Student: One leucine on this target catches my eye, because it sits in a stretch of helix crowded with arginines. The target is diaminobutyrate--2-oxoglutarate aminotransferase, and the binder is a 78-residue minibinder. How does the starting design meet that leucine?
Target: MQASELERLFNDWARPRWQTRLAGGYDEPLYLPVSETGAGEAEIRYREDSVNSALHEIAHWMIAGARRRQQVDYGYWYAPDGRDAAQQAEFERLEVRPQALEWWMAEKLGVRFWVSADNLAAGIGPSPAFCESVAREAARMAAGEGIPPRARDWVGHLERHGYAQRVLPALFTTKRL
Starting binder: MTPQEQLDEIVVSFYKDQIEEALEERVGSLSDRVLRRAAEAIIDRYGVLEPAALDKVLDERVAFYRANPGRFAELEAQ

Modelled complex:
């Protein structure tokens, strides 16, 4: 799947329902609320033509509450100085749900999922515990639990458009990360 | 404020937002004040939970408030 196809599939659903559009071709991800775009729609920006960047931003948007969707959002993982081990663990706990959702949606679309490596400057990669938690939560989503309502609605839209891949909980193991 | 303290505030703010959204999804329209107070109470009592554990806590708290409708007013007072 190309990023332009994903962008079309998301925008067909999100623009009329959520006044929100997905747009690629940027150097960095960014969320702009309606008040900041001047175009009557909020904008989810993803990096270049990266389908993985687009899915990652969609997953965070699906989890973001109404208050956060009223603000410019540069994302939490934007930490130029890196994190110590305690900060990394706390960051990882918050990223479990978004990355599990990203992985579940990726499998629905036949796109390969990559865990977001995010503290390379400090020499700290994703912990094994984080990878296990992401896999466990994605398996829970494949069993029908913990899926945000917007994500459930969008996947239903995708299924009506021929993206109805059956995704079983057993698929989600750390061996595939 | 140090960079580490700024990061901790961002983490708590992001997590609180997730809880507020998940509460609103479960109970429908609640005031922003009630949502904020409920999210703060959950964070104060449980800290940052894994998603499955958070869902369980949210379901139990919502069931309690539905059984005790006056308790939302008490939550605002905290």
């Amino acid at each position: 799947m190309q990023a332009s196809e994903l962008e079309r599939l998301f925008n067909d659903w999100a623009r009329p329902r959520w006044q929100t559009r997905l747009a690629g071709g940027y150097d960095e991800p960014l969320y702009l609320p309606v008040s900041e775009t001047g175009a009557g729609e909020a904008e989810i920006r993803y990096r270049e033509d990266s389908v993985n960047s687009a899915l990652h931003e969609i997953a965070h948007w699906m989890i973001a509450g109404a208050r956060r969707r009223q603000q410019v959002d540069y994302g939490y993982w934007y930490a130029p100085d890196g994190r110590d081990a305690a900060q990394q663990a706390e960051f990882e706990r918050l990223e479990v749900r978004p990355q599990a959702l990203e992985w579940w949606m990726a499998e629905k679309l036949g796109v390969r999922f990559w865990v977001s490596a995010d503290n390379l400057a400090a020499g700290i990669g994703p912990s094994p515990a984080f990878c296990e938690s992401v896999a466990r939560e994605a398996a829970r989503m494949a069993a029908g639990e913990g899926i945000p309502p917007r994500a459930r609605d969008w996947v239903g839209h995708l299924e009506r458009h021929g993206y109805a891949q059956r995704v079983l909980p057993a698929l989600f193991t750390t061996k595939r990360l | 404020m140090t960079p580490q303290e700024q990061l901790d505030e961002i983490v708590v703010s992001f997590y609180k937002d997730q809880i507020e959204e998940a509460l609103e999804e479960r109970v429908g329209s609640l005031s922003d004040r009630v949502l904020r107070r409920a999210a703060e109470a959950i964070i104060d009592r449980y800290g940052v939970l894994e998603p499955a554990a958070l869902d369980k806590v949210l379901d139990e708290r919502v069931a309690f408030y539905r059984a005790n409708p006056g308790r939302f007013a008490e939550l605002e007072a905290q």

Tutor: That leucine is the target's Leu94, with Arg93 and Arg97 close by in sequence. The binder's helix 1 lays Val11, Phe14 and Tyr15 against it. Further along helix 1, Asp17 and Glu21 meet the target around Gly65, Ala66, Arg68 and Arg150, while Glu50, Pro51, Ala52 and Asp55 cover Ser133, Arg97 and Arg140. So the site mixes a small oily patch with a lot of positive charge. Keep in mind that every structure and every binding outcome we discuss is computed by a model; none is measured.

Student: Start at the oily patch, then. The first trial is F14W/Y15V, two neighbors in helix 1. What happens?

Tutor: The pair is predicted to bind worse, so the starting design stays the running best. Before the change, Phe14 packs on the target's Arg68 and Leu94, and Tyr15 also rests on Leu94. The model gives no dependable placement for Trp14 or Val15, so their new contacts are unknown. Perhaps the change in aromatic bulk suits this small patch poorly, but the trial cannot say which substitution does the damage.

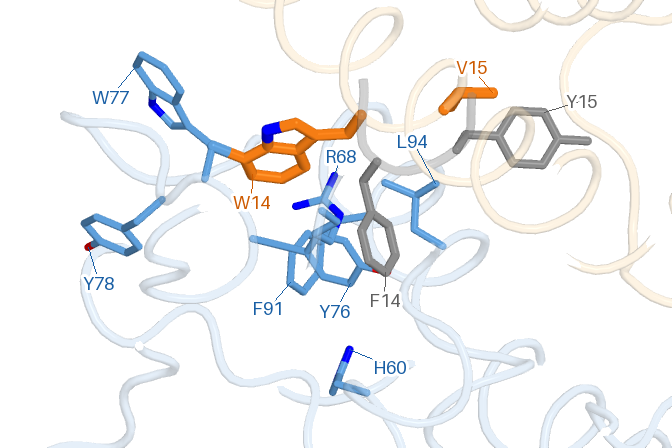
Close-up of F14W/Y15V, with the old side chains in gray, the new ones in orange and target residues including Arg68 and Leu94 in blue. Throughout, dashed lines are the polar contacts of just the one model drawn; the text counts only contacts that most of the models share.

Student: Next is I10L, also in helix 1. Does it matter which oily residue sits there?

Tutor: Apparently not: the substitution is predicted to be harmless, and the running best is unchanged. Ile10 has no lasting contact with the target, and Leu10 cannot be placed reliably. Isoleucine and leucine are alike in size and oiliness, which probably explains the small effect.

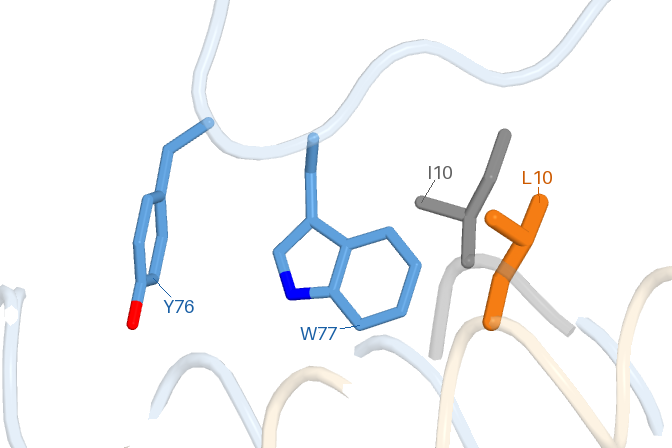
Close-up of I10L, with the target's Tyr76 and Trp77 drawn.

Student: The third trial, V11T/E21V, makes one helix 1 position more polar and takes the charge off another. How does it fare?

Tutor: It is predicted to bind about as well as the running best, which stays in place. Val11 packs on the target's Glu90 and Leu94. Glu21 packs on Gly65, hydrogen-bonds to the backbone of Ala66 and forms a salt bridge with Arg150. Valine cannot make that salt bridge, so a loss would be easy to expect. None is predicted, and with no trustworthy placement for either new side chain, the contacts don't tell us why.

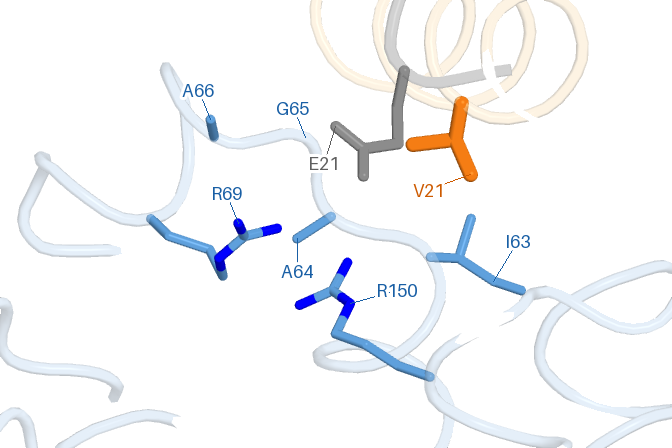
Close-up of E21V, with target residues including Gly65, Ala66 and Arg150 drawn.

Student: Position 11 comes up again in V11I/V48T, where the second substitution falls in the loop before helix 3. What is the verdict?

Tutor: A predicted gain, so this pair is carried forward as the new running best. Val11 touches the target's Glu90 and Leu94; Ile11 keeps both and adds Gln87 and Phe91. Thr48 packs on Arg93, just as Val48 does. The larger isoleucine may help by covering more surface, but the two substitutions arrive together and the credit can't be divided.

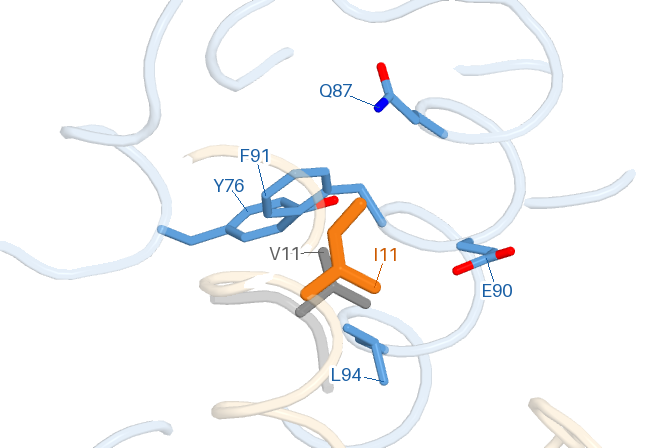
Close-up of V11I, with target residues including Gln87, Glu90, Phe91 and Leu94 drawn.

Student: Now V27G, in the loop that follows helix 1. What does trimming that side chain do?

Tutor: The predicted effect is strongly positive, and V27G joins the running best. It acts alone, so the credit is its own. Yet neither Val27 nor Gly27 has a steady contact with the target. Elsewhere the interface shifts: Leu7 gives up the target's Arg83 and gains Glu90, Asp17 now packs on Ala64 and Gly65, Asp8 loses a hydrogen bond to Gln87, and Ile11 loses Phe91. Those modest trades don't account for so large a gain. Glycine's small size may let the loop settle differently, but that is only a guess.

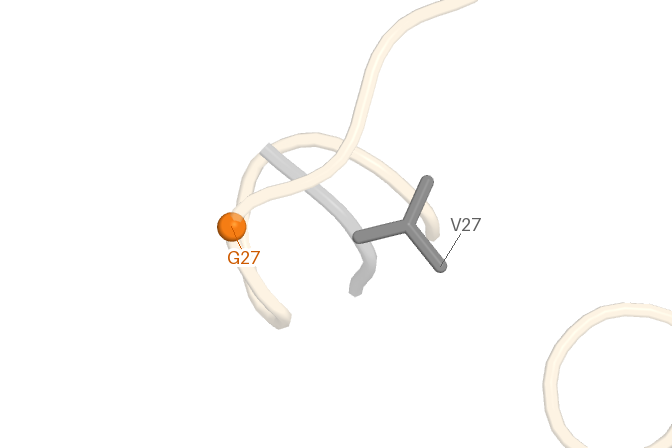
Close-up of V27G, with the old binder laid onto the new pose and no target residue near enough to draw.

Student: Back in helix 1, the next trial is Q18T. Is a shorter polar side chain enough there?

Tutor: It is predicted to bind worse, and the running best stays. Gln18 hydrogen-bonds to the backbone of the target's Ile63 and to Arg97. Thr18 loses both and only grazes Arg97, probably because it is too short. Other contacts go as well: Glu21 with Gly65, Thr48's hydrogen bond to Arg93, and one from Pro51's backbone to Arg97. Gln6 gains packing on Pro80, which evidently doesn't compensate.

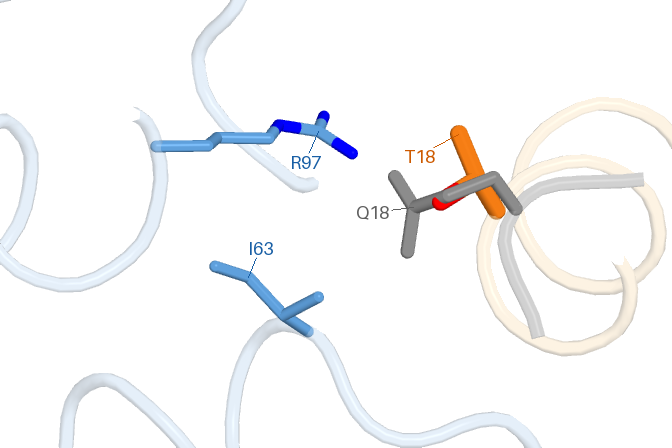
Close-up of Q18T, with the target's Ile63 and Arg97 drawn.

Student: The trial after that, R61F/A67S, changes two positions in helix 3. Do they face the target?

Tutor: They are predicted to bind better, and both become part of the running best, though neither position steadily touches the target before or after. The one change at the interface is that Gln6 now packs on the target's Pro80. That seems thin as an explanation, so the contacts leave the gain largely unexplained, and nothing separates Phe61 from Ser67.

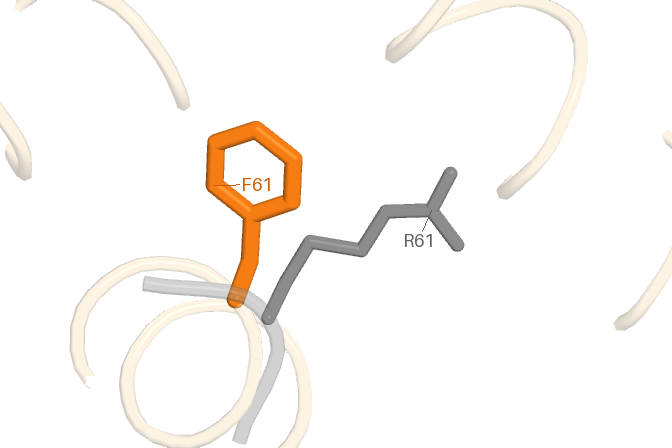
Close-up of R61F, with no target residue near enough to draw.

Student: Then comes Q4H/L49E, with one substitution near the start of helix 1 and one in the loop before helix 3. How do they do?

Tutor: The pair is predicted to be very harmful, so the running best is kept. The contacts change little. His4 keeps Gln4's hydrogen bond to the target's Gln87, and Glu49, like Leu49, just brushes Arg93. Only Leu7's packing on Glu90 disappears. A loss this big isn't explained by that, and either substitution could be responsible.

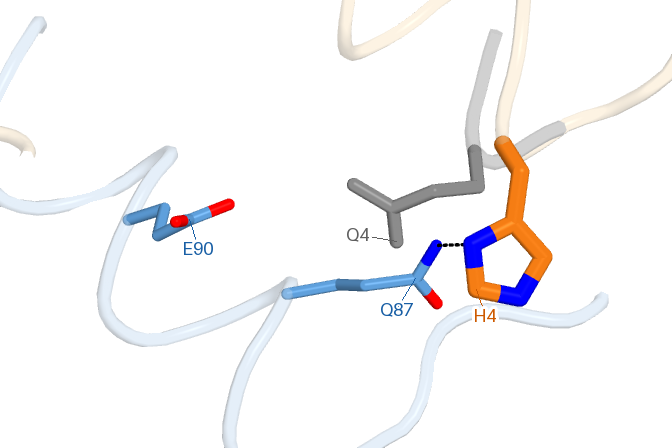
Close-up of Q4H, with the target's Gln87 and Glu90 drawn.

Student: In I11V/S13N, position 11 returns to valine and a helix 1 neighbor changes too. What is the effect?

Tutor: Together they are predicted to be harmless, and the running best doesn't move. Val11 keeps the packing on the target's Glu90 and Leu94 that Ile11 has. Asn13 gives up Ser13's hydrogen bond to Arg68 for a glancing touch, and Leu35 no longer packs on Arg67. The preserved oily contact may be what holds the prediction steady. It also casts doubt on isoleucine as the source of the earlier gain.

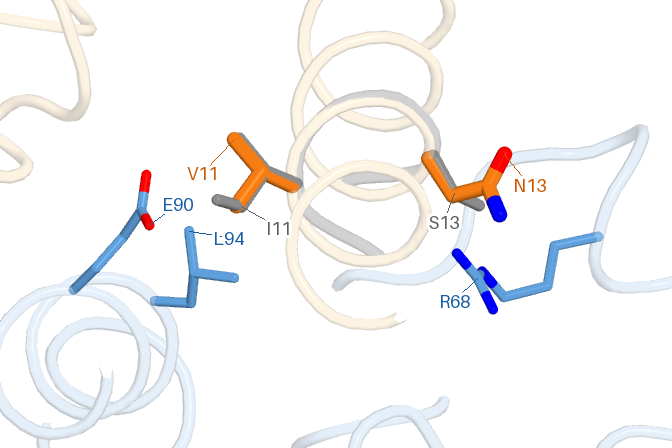
Close-up of I11V/S13N, with the target's Arg68, Glu90 and Leu94 drawn.

Student: Q18K/E21Q alters the charge at two helix 1 positions. Which way does that go?

Tutor: It is predicted to bind far worse, so the running best stands. Lys18 keeps the hydrogen bond to the backbone of the target's Ile63 but loses the one to Arg97. Gln21 loses Glu21's salt bridges with Arg69 and Arg150, keeping only faint touches on Ile63, Ala64 and Gly65. Asp17's salt bridge with Arg68 goes too, despite a new one between Asp32 and Arg67. The likely reason is charge: this surface is rich in arginine, and the binder becomes more positive. The two substitutions aren't separated.

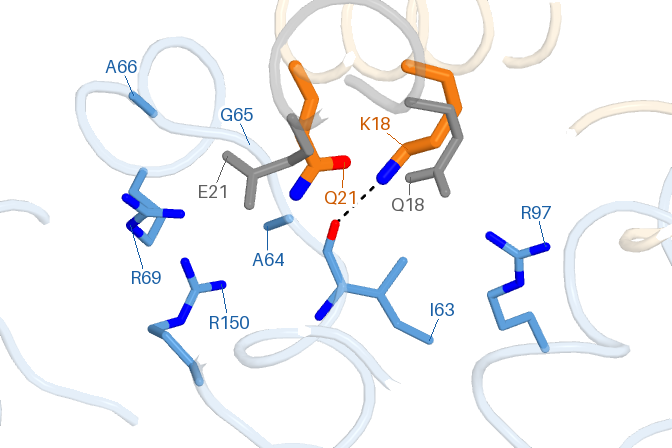
Close-up of Q18K/E21Q, with target residues including Ile63, Arg69, Arg97 and Arg150 drawn.

Student: What if position 18 goes large and aromatic instead, with Q18W?

Tutor: That is a predicted loss, and Gln18 remains in the running best. Trp18 packs on the target's Ile63 and Leu94 but makes neither of glutamine's hydrogen bonds. Asp32 gains a salt bridge with Arg67 while Glu25 loses one with Arg152. Extra oily contact seems not to repay the lost polar ones.

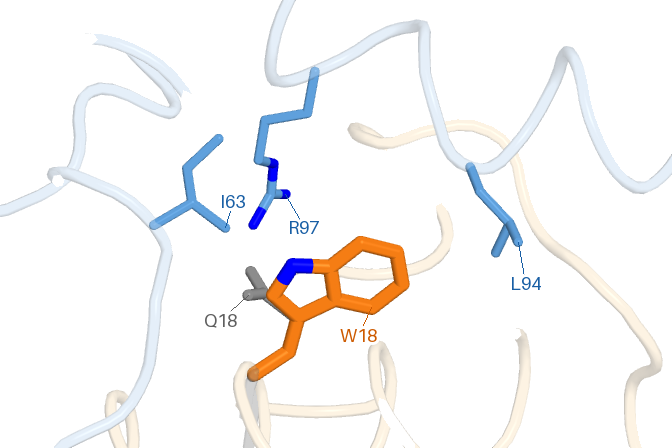
Close-up of Q18W, with the target's Ile63, Leu94 and Arg97 drawn.

Student: D17P/L49Q puts a proline in helix 1 and revisits the loop at 49. What is predicted?

Tutor: A large loss, leaving the running best alone. Asp17 packs on the target's Ala64, Gly65 and Arg68, hydrogen-bonds to the backbone of Gly65 and forms a salt bridge with Arg68. Proline has no charge to offer and tends to disrupt a helix, so it is a plausible culprit. Still, Leu49 changes at the same time, and neither new residue can be placed with confidence.

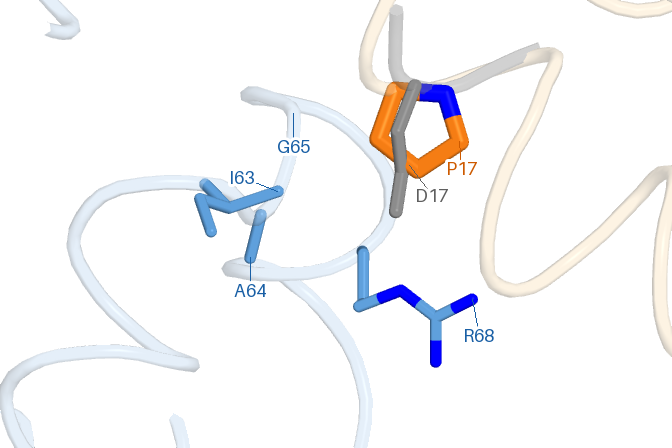
Close-up of D17P, with the variant laid onto the earlier design's pose and target residues including Gly65 and Arg68 drawn.

Student: P3D, near the very start of helix 1, adds a negative charge. Does it help?

Tutor: It is predicted to be harmless, no more, so the running best keeps Pro3. That proline only grazes the target's Pro80, and Asp3 only grazes Gln87. Gln6 loses its packing on Pro80, and Leu35 its packing on Arg67. The charge probably counts for little because it meets no arginine here.

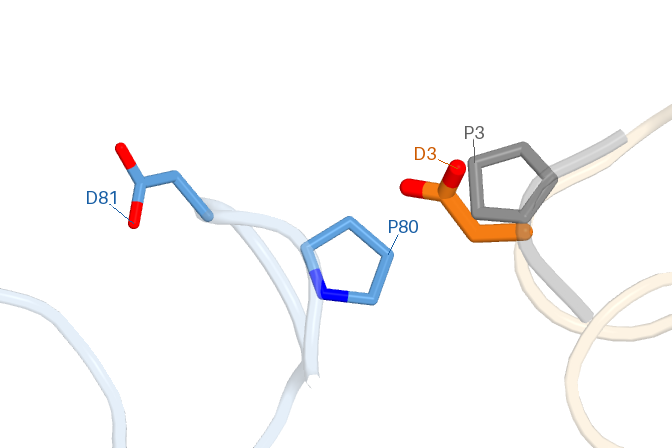
Close-up of P3D, with the target's Pro80 and Asp81 drawn.

Student: And Q6S/I11T, which shortens one helix 1 side chain and makes another more polar?

Tutor: No real change is predicted, and the running best holds. Ser6 barely reaches the target's Pro80, where Gln6 packs. Thr11 stays on Leu94 but leaves Glu90. Pro3 gains Gly82 and Gln4 gains a hydrogen bond to Glu90, while Glu25 loses its salt bridge with Arg152 and Thr48 its packing on Glu90. Gains and losses may roughly cancel.

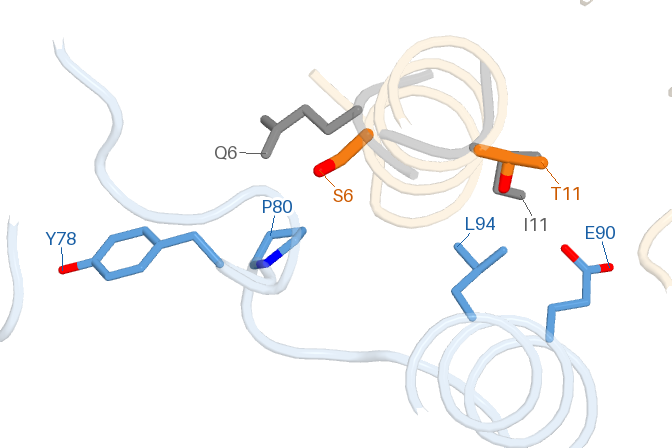
Close-up of Q6S/I11T, with the target's Tyr78, Pro80, Glu90 and Leu94 drawn.

Student: F14L/D32Y returns to the phenylalanine and also changes an acid in helix 2. How does it come out?

Tutor: It is predicted to bind worse, so both original residues stay in the running best. Leu14 keeps Phe14's packing on the target's Leu94 and adds Tyr76; Tyr32 still packs on Arg67, as Asp32 does. But Asp17 loses its hydrogen bond to the backbone of Gly65, and Leu35 leaves Arg67. Losing an acid beside an arginine may hurt, though the trial can't separate that from the change at 14.

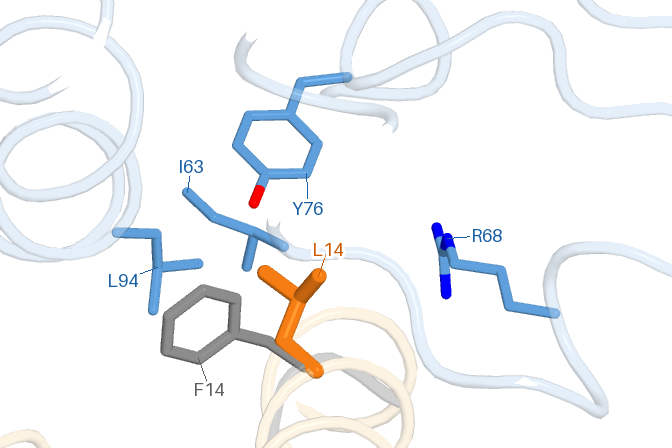
Close-up of F14L, with target residues including Arg68, Tyr76 and Leu94 drawn.

Student: One more pair: E21P/A52F, in helix 1 and helix 3.

Tutor: This one is predicted to be harmful, and the running best survives it. Pro21 has no steady contact, so Glu21's packing on the target's Gly65 and its salt bridges with Arg69 and Arg150 vanish. Phe52 still packs on Arg140, as Ala52 does. Gln18 also loses its hydrogen bond to the backbone of Ile63. Proline's poor fit within a helix is a reasonable suspect, but Phe52 isn't cleared.

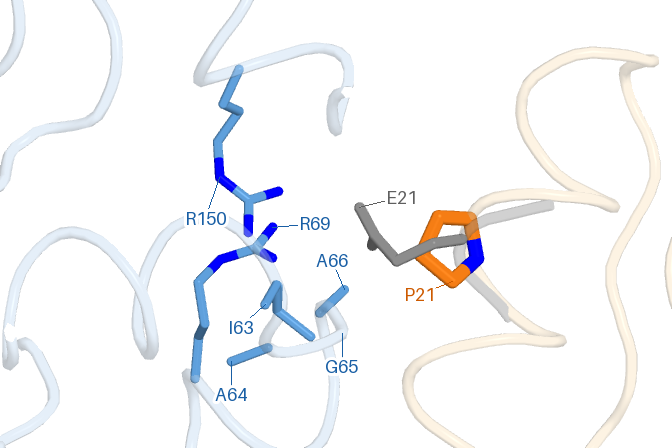
Close-up of E21P, with target residues including Gly65, Arg69 and Arg150 drawn.

Student: So which design finishes on top?

Tutor: The one carrying V11I, V48T, V27G, R61F and A67S, which is predicted to bind far better than the start.
Final binder: MTPQEQLDEIIVSFYKDQIEEALEERGGSLSDRVLRRAAEAIIDRYGTLEPAALDKVLDEFVAFYRSNPGRFAELEAQ

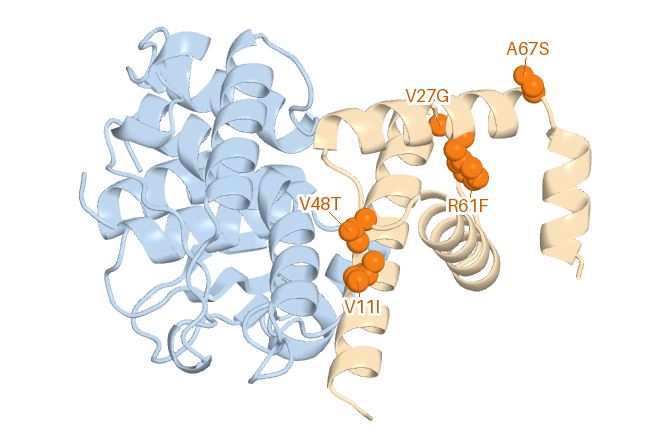
The whole final complex, with the target in pale blue, the binder in pale orange and the side chains that differ from the start as orange spheres.

Student: What does this target want from a binder, then?

Tutor: The predictions favor a helix 1 that does two jobs. Its first half offers oily side chains, Leu7, residue 11 and Phe14, to the target's Phe91 and Leu94. Position 11 is forgiving: valine, isoleucine and threonine all appear in trials without a predicted loss. Phe14 looks worth keeping, since both trials that replace it do worse, though each changes something else too.

The second half should be polar and acidic. Gln18 has the clearest support: threonine and tryptophan each lose on their own, and lysine loses badly alongside E21Q. All three give up the hydrogen bond to the target's Arg97. Asp17 and Glu20 answer Arg68 and Arg67, and Glu25 answers Arg152; of these only Asp17 is tested, and only together with Leu49. Glu21 is less certain, because E21V in the starting design costs nothing, while glutamine and proline appear in losing pairs.

Beyond helix 1, Glu50 and Asp55 pair with arginines, and Pro51 packs on Val96 and Arg97. These are sensible to keep, though no trial tests them. Leu49 is best left alone for now, as both pairs that change it fall sharply.

What to avoid is added positive charge facing these arginines, proline within helix 1 where it meets the target, and bulk that replaces a hydrogen bond. And look beyond the contacts: V27G, the strongest single substitution, touches nothing on the target.